# Fitting an antibody to the charges and histidines of an oxidoreductase surface

This site on an SDR family NAD(P)-dependent oxidoreductase from *Acinetobacter baumannii* posed a problem of mixed chemistry. Acids and lysines lay among histidines and hydrophobic side chains, so a binder had to cover nonpolar surface while replacing the water around polar groups. Every structure and binding effect described here was predicted by computation, not measured.

Target sequence: MNIDLKGKVAVVSGGATLIGKAVVQALVSAGAHVAILDIDAKGKAIAESFNHDVMFIQTDLTSDAAIQQAVADIHQHLGEVSYLVNLACRACKLFC

Starting antibody Fv: VH: DVQLQESGPGLVKPSQSLSLTCSVTGYSDTKYELLNWIRQFPGNKLEWMGYISSSGTLTYNPSLKNRVSITRDTSKNQFFLKLNSVTAEDTARYYCTRIVPIFFYWGQGTLVTVSA VL: DIVMTQSQKFMSTSVGDRVSITCKASQNVGYSLAWYQQKPGQSPKLLIYSAYTRATGVPDRFTGSGSGTDFTLTINNMKSEDLADYFCQQYASQLQTFGAGTKLELK

Antibody residues are marked HC (heavy chain) or LC (light chain) and numbered sequentially along each chain; unmarked residues belong to the target. Each design was built on and compared with the reference, the best design so far, initially the starting antibody.

## The heavy chain beside Asp73 and His77

HC Val100→Tyr/LC Ser50→Gly ranked lower than the reference. The valine had only grazed His77, and the serine had lain at the fringe of His33 and Asp53. No reliable pose emerged, and such marginal contacts did not explain the decline.

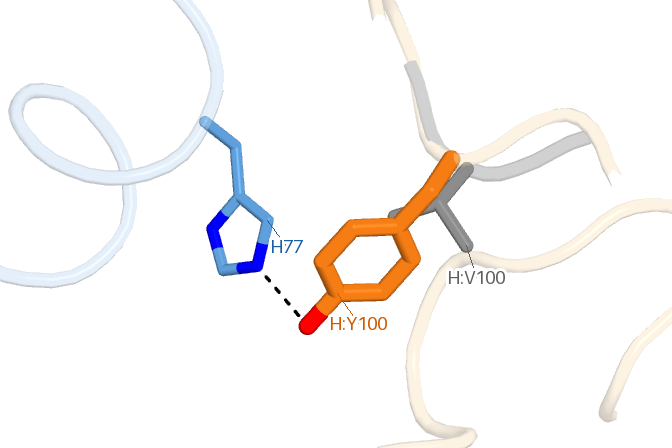
HC Val100→Tyr beside His77, with the old side chain gray, the new one orange and target residues blue. Only one of the repeated predictions is pictured each time, with dashes for its possible hydrogen bonds; the text follows the consensus of the predictions, so the two can differ.

HC Lys31→Asp/HC Tyr32→Phe/HC Ser54→Ala was predicted to be severely damaging. The lysine had formed a salt bridge with Asp73, the tyrosine had hydrogen-bonded to the same acid, and the serine had bonded to Lys44. The design could not be placed confidently, but removing both hydroxyls and facing Asp73 with another acid plausibly undermined these polar pairings.

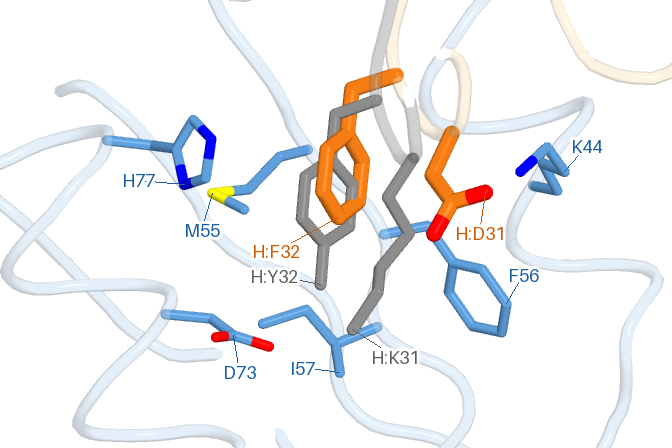
HC Tyr32→Phe and HC Lys31→Asp near Met55, Ile57, Asp73 and His77.

HC Tyr32→Phe/HC Val100→Phe ranked far lower. Its geometry was uncertain. Phenylalanine could in principle preserve the tyrosine's packing against Met55, Ile57 and His77, but not its hydrogen bond to Asp73. This second setback suggested that the hydroxyl mattered, although it was never removed alone.

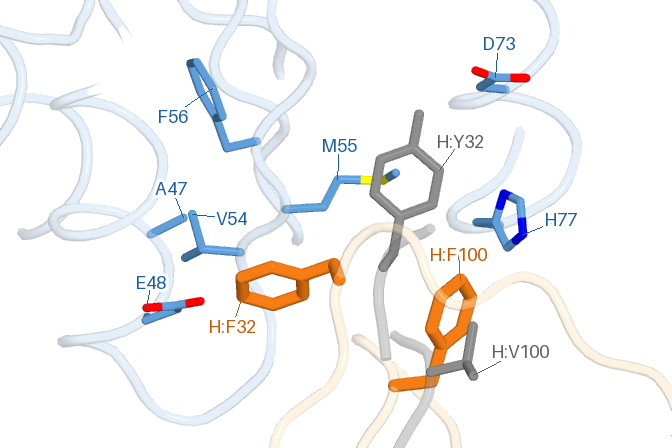
HC Tyr32→Phe and HC Val100→Phe, with target residues including Met55, Asp73 and His77.

## Around Asn51, His52 and Asp53

HC Ile102→Val/LC Ser32→Gly was predicted to impair binding. The isoleucine had brushed His33, His77 and Leu78, while the serine had hydrogen-bonded to Asp53. Glycine lacks the hydroxyl for that bond, a possible cost that the unresolved pose could not confirm.

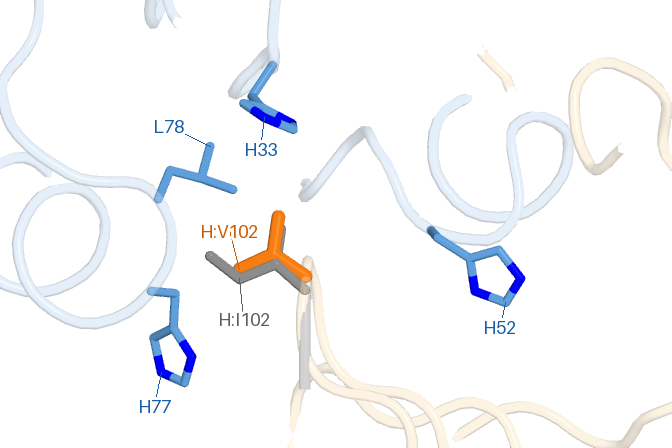
HC Ile102→Val among His33, His52, His77 and Leu78.

HC Leu34→Tyr/HC Ile99→Val ranked far higher and became the reference. The tyrosine kept the leucine's packing against Glu48 and Asn51, reached His52 and hydrogen-bonded to the Asn51 backbone. Valine, like isoleucine, rested on His52. The richer contacts pointed to the tyrosine, whose ring and hydroxyl suit a partly polar surface, but neither change was isolated.

Neighbors also adjusted. HC Tyr51 moved its hydrogen bond from the Glu48 backbone to Asn51, HC Ser55 bonded to Glu48, and HC Pro101 met Leu78. LC Gln94 lost its packing against Ser49, and LC Gln96 its bond to Asn51.

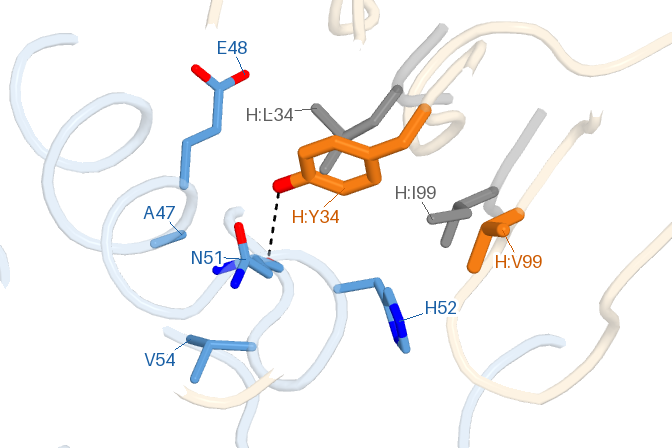
HC Leu34→Tyr and HC Ile99→Val near Glu48, Asn51 and His52.

Against this reference, HC Lys31→Ser/LC Ser32→Tyr/LC Gln96→Leu was predicted to be highly damaging. The lysine had engaged Asp73 and the Lys44 backbone, the serine had bonded to Asp53, and the glutamine had scarcely reached Asn51. With no dependable structure, loss of the Asp73 salt bridge was only one candidate explanation.

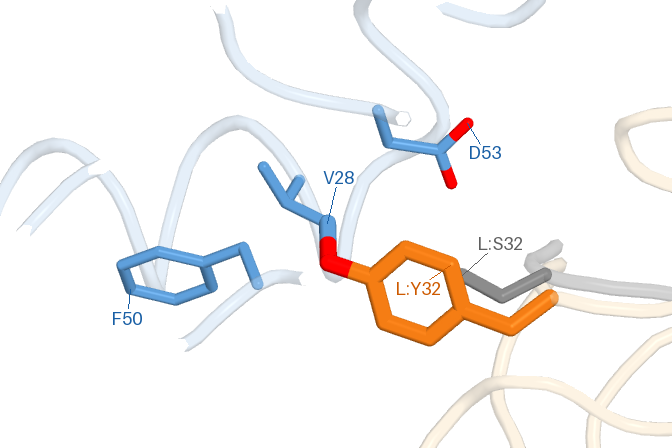
LC Ser32→Tyr with Val28, Phe50 and Asp53.

A much lower ranking followed HC Tyr51→Gly/LC Tyr31→Glu. The heavy-chain tyrosine had bonded to Asn51, and the light-chain ring had covered Lys6, Ala30 and Gly31. The new arrangement was unclear, but glycine offers no side chain, and glutamate probably replaced a broad packing surface poorly.

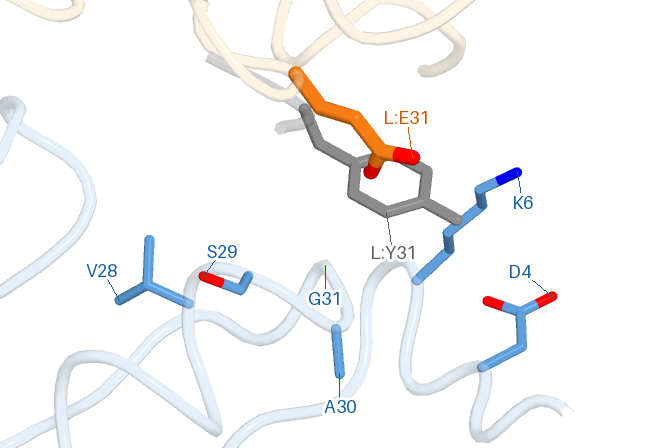
LC Tyr31→Glu near Lys6, Ala30 and Gly31.

HC Val99→Arg/LC Ser32→Tyr was predicted to impair binding greatly. Arginine stayed against His52 and added a salt bridge to Asp53, while tyrosine exchanged the serine's hydrogen bond for packing against Val28 and Asp53. LC Ser50 picked up a bond to Asp53, but packing was lost between HC Phe104 and His52, LC Tyr91 and Asp53, and HC Tyr32 and Asp73. The bulkier side chains may have gained their contacts by displacing useful aromatic ones.

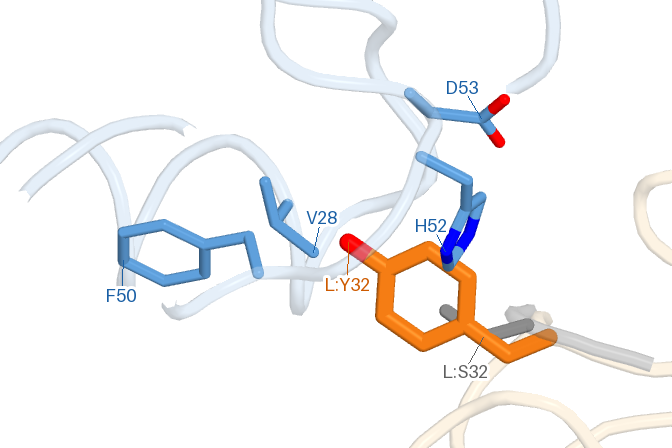
LC Ser32→Tyr among Val28, Phe50, His52 and Asp53.

## The light-chain tyrosines and the heavy-chain loops

HC Tyr34→Ala/LC Tyr31→Asn ranked far below the reference. It yielded no trustworthy pose. Alanine was presumably too short to reproduce the tyrosine's contacts with Glu48, Asn51 and His52, and asparagine offered no ring to lay over Lys6, Ala30 and Gly31.

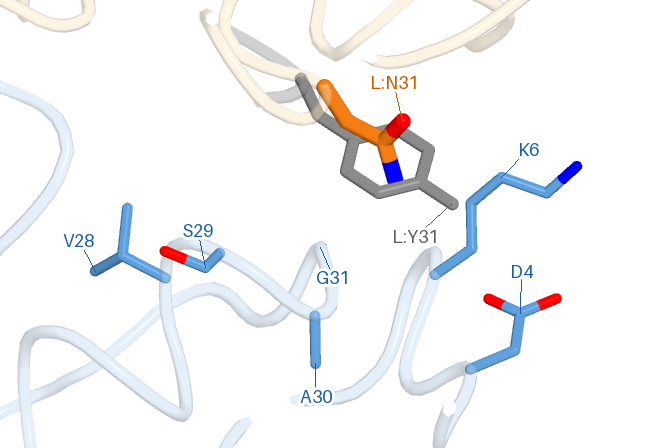
LC Tyr31→Asn, laid onto the earlier design's pose, near Lys6, Ala30 and Gly31.

For HC Thr57→Tyr/LC Tyr52→Asp, the predicted damage was large. The threonine's hydrogen bond to Glu48 gave way to packing. Aspartate formed a salt bridge with Lys6, but surrendered the old ring's contact with Lys6 and Gly7 and its bonds to the Gly7 and Gly31 backbones. The new charge pair apparently could not repay the combined losses.

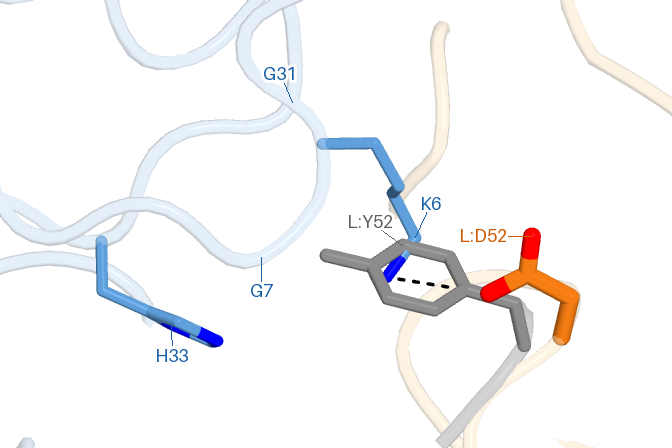
LC Tyr52→Asp with Lys6, Gly7, Gly31 and His33.

HC Pro101→Thr/LC Tyr31→Asp/LC Tyr91→His ranked lower. Threonine retained packing against Met55 and Leu78 and bonded to the His77 backbone, while histidine added bonds to His52 and Asp53. Aspartate, however, hardly reached Lys6 and Gly31. Lost aromatic packing may have outweighed the new hydrogen bonds, which must compete with bonds to water.

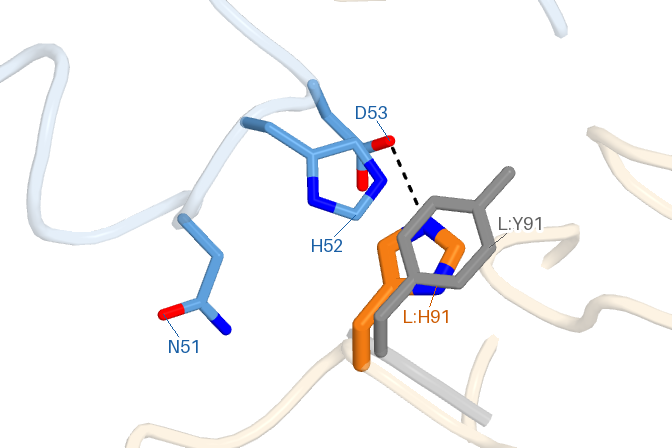
LC Tyr91→His beside Asn51, His52 and Asp53.

HC Tyr32→Asn/LC Tyr31→Phe/LC Tyr91→Asn was predicted to impair binding sharply. Phenylalanine preserved the old packing and added Ser29, and LC Asn91 bonded to His52 and Asp53. HC Asn32 found Lys44 and the Phe56 backbone but left Ile57, Asp73 and His77, and the HC Lys31 salt bridge disappeared. Disruption around Asp73 was again a plausible contributor.

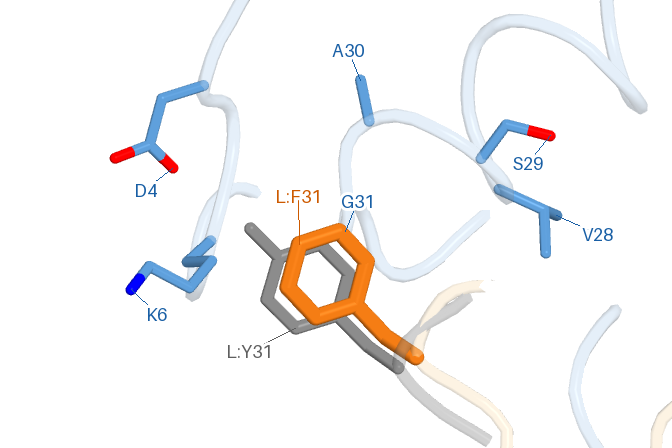
LC Tyr31→Phe near Lys6, Ser29, Ala30 and Gly31.

HC Ser53→Arg/HC Phe104→Arg/LC Tyr31→Phe ranked much lower. Its placement was unreliable. Long, charged arginines replaced a compact hydrogen-bond partner of Glu48 and a ring against His52, and either may have fitted badly. The light-chain change could not be judged separately.

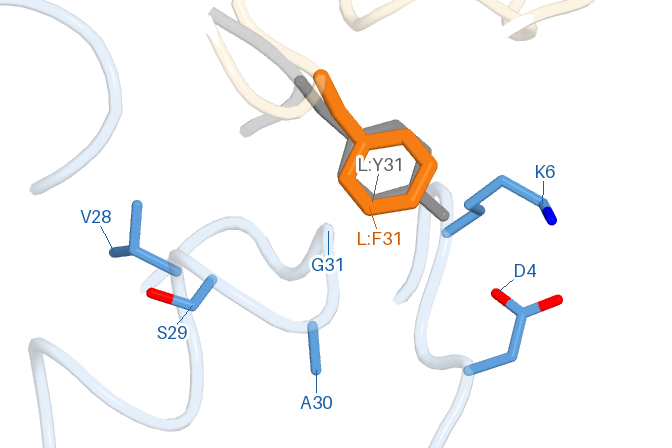
LC Tyr31→Phe, with target residues including Asp4, Lys6, Val28 and Gly31.

## CDR-H2 between Lys44 and Glu48

HC Ser54→Asp was predicted to be advantageous and was carried forward. A hydrogen bond to Lys44 became a salt bridge. Because this change stood alone, the gain belonged to it, and the attraction seemingly outweighed both the nearby negative charge of Glu48 and the loss of HC Ile102 packing against His77.

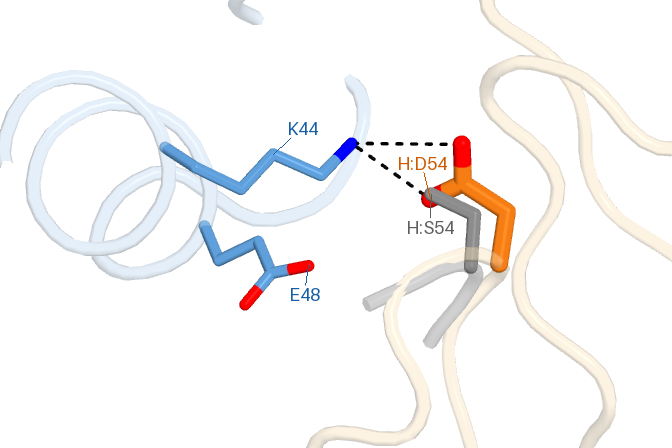
HC Ser54→Asp with Lys44 and Glu48.

## CDR-H3 and CDR-L1 around Asp53

HC Val99→Ile/HC Pro101→Val/LC Ser32→Lys was predicted to improve binding and became the reference. The restored isoleucine still lay against His52. HC Val101 kept the contacts with Met55 and Leu78, added Asp53 and His77, and made a backbone hydrogen bond to His52, perhaps using the amide hydrogen that proline lacks. Lysine formed a salt bridge with Asp53 and bonded to the Phe50 backbone, supplying a charge that serine, glycine and tyrosine could not.

Elsewhere, HC Phe103 met His77, while HC Tyr34 lost packing against Glu48 and Asn51, and HC Tyr51 lost its bond to Asn51. No single change could claim the net gain.

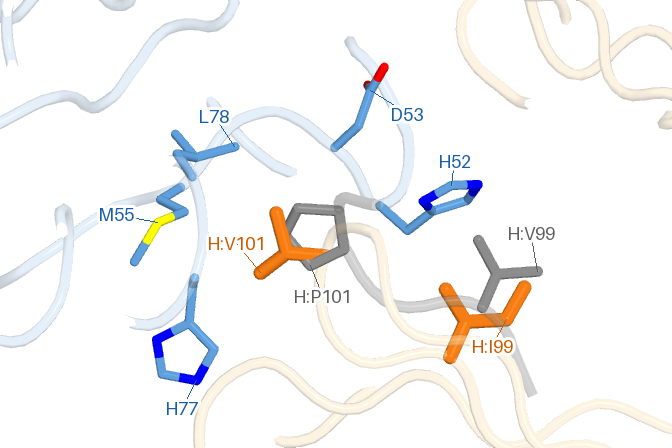
HC Pro101→Val and HC Val99→Ile among His52, Asp53, Met55, His77 and Leu78.

## The whole interface

That design was the best overall and ranked far above the start, with a confidently predicted interface. Its net changes were HC Leu34→Tyr/HC Ser54→Asp/HC Pro101→Val/LC Ser32→Lys.

Final sequence: VH: DVQLQESGPGLVKPSQSLSLTCSVTGYSDTKYEYLNWIRQFPGNKLEWMGYISDSGTLTYNPSLKNRVSITRDTSKNQFFLKLNSVTAEDTARYYCTRIVVIFFYWGQGTLVTVSA VL: DIVMTQSQKFMSTSVGDRVSITCKASQNVGYKLAWYQQKPGQSPKLLIYSAYTRATGVPDRFTGSGSGTDFTLTINNMKSEDLADYFCQQYASQLQTFGAGTKLELK

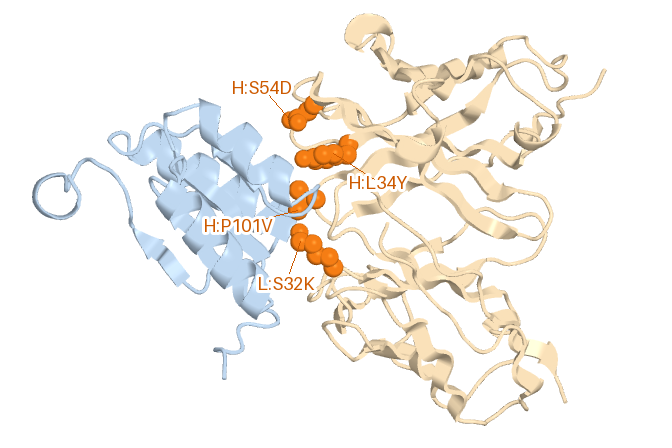
The final complex, with the target pale blue, the binder pale orange and side chains that differ from the start as orange spheres.

The predictions favored aromatic and aliphatic cover for the histidines: HC Tyr34, HC Ile99, HC Phe104 and LC Tyr91 against His52, with HC Val101, HC Ile102 and HC Phe103 against His77. They also favored matched charges, with HC Lys31 facing Asp73, HC Asp54 facing Lys44 and LC Lys32 facing Asp53. Small hydroxyl side chains at HC positions 53, 55 and 57 served Glu48. HC Tyr32 and LC Tyr52 combined packing with hydrogen bonds, while LC Tyr31 covered the patch around Ala30.

Most changes came in groups, so these preferences remained largely inferences. Overall, the predictions argued against replacing interface tyrosines with small or acidic residues, removing the partners of Asp73, crowding His52 with arginine, or gaining a polar contact at the expense of established packing.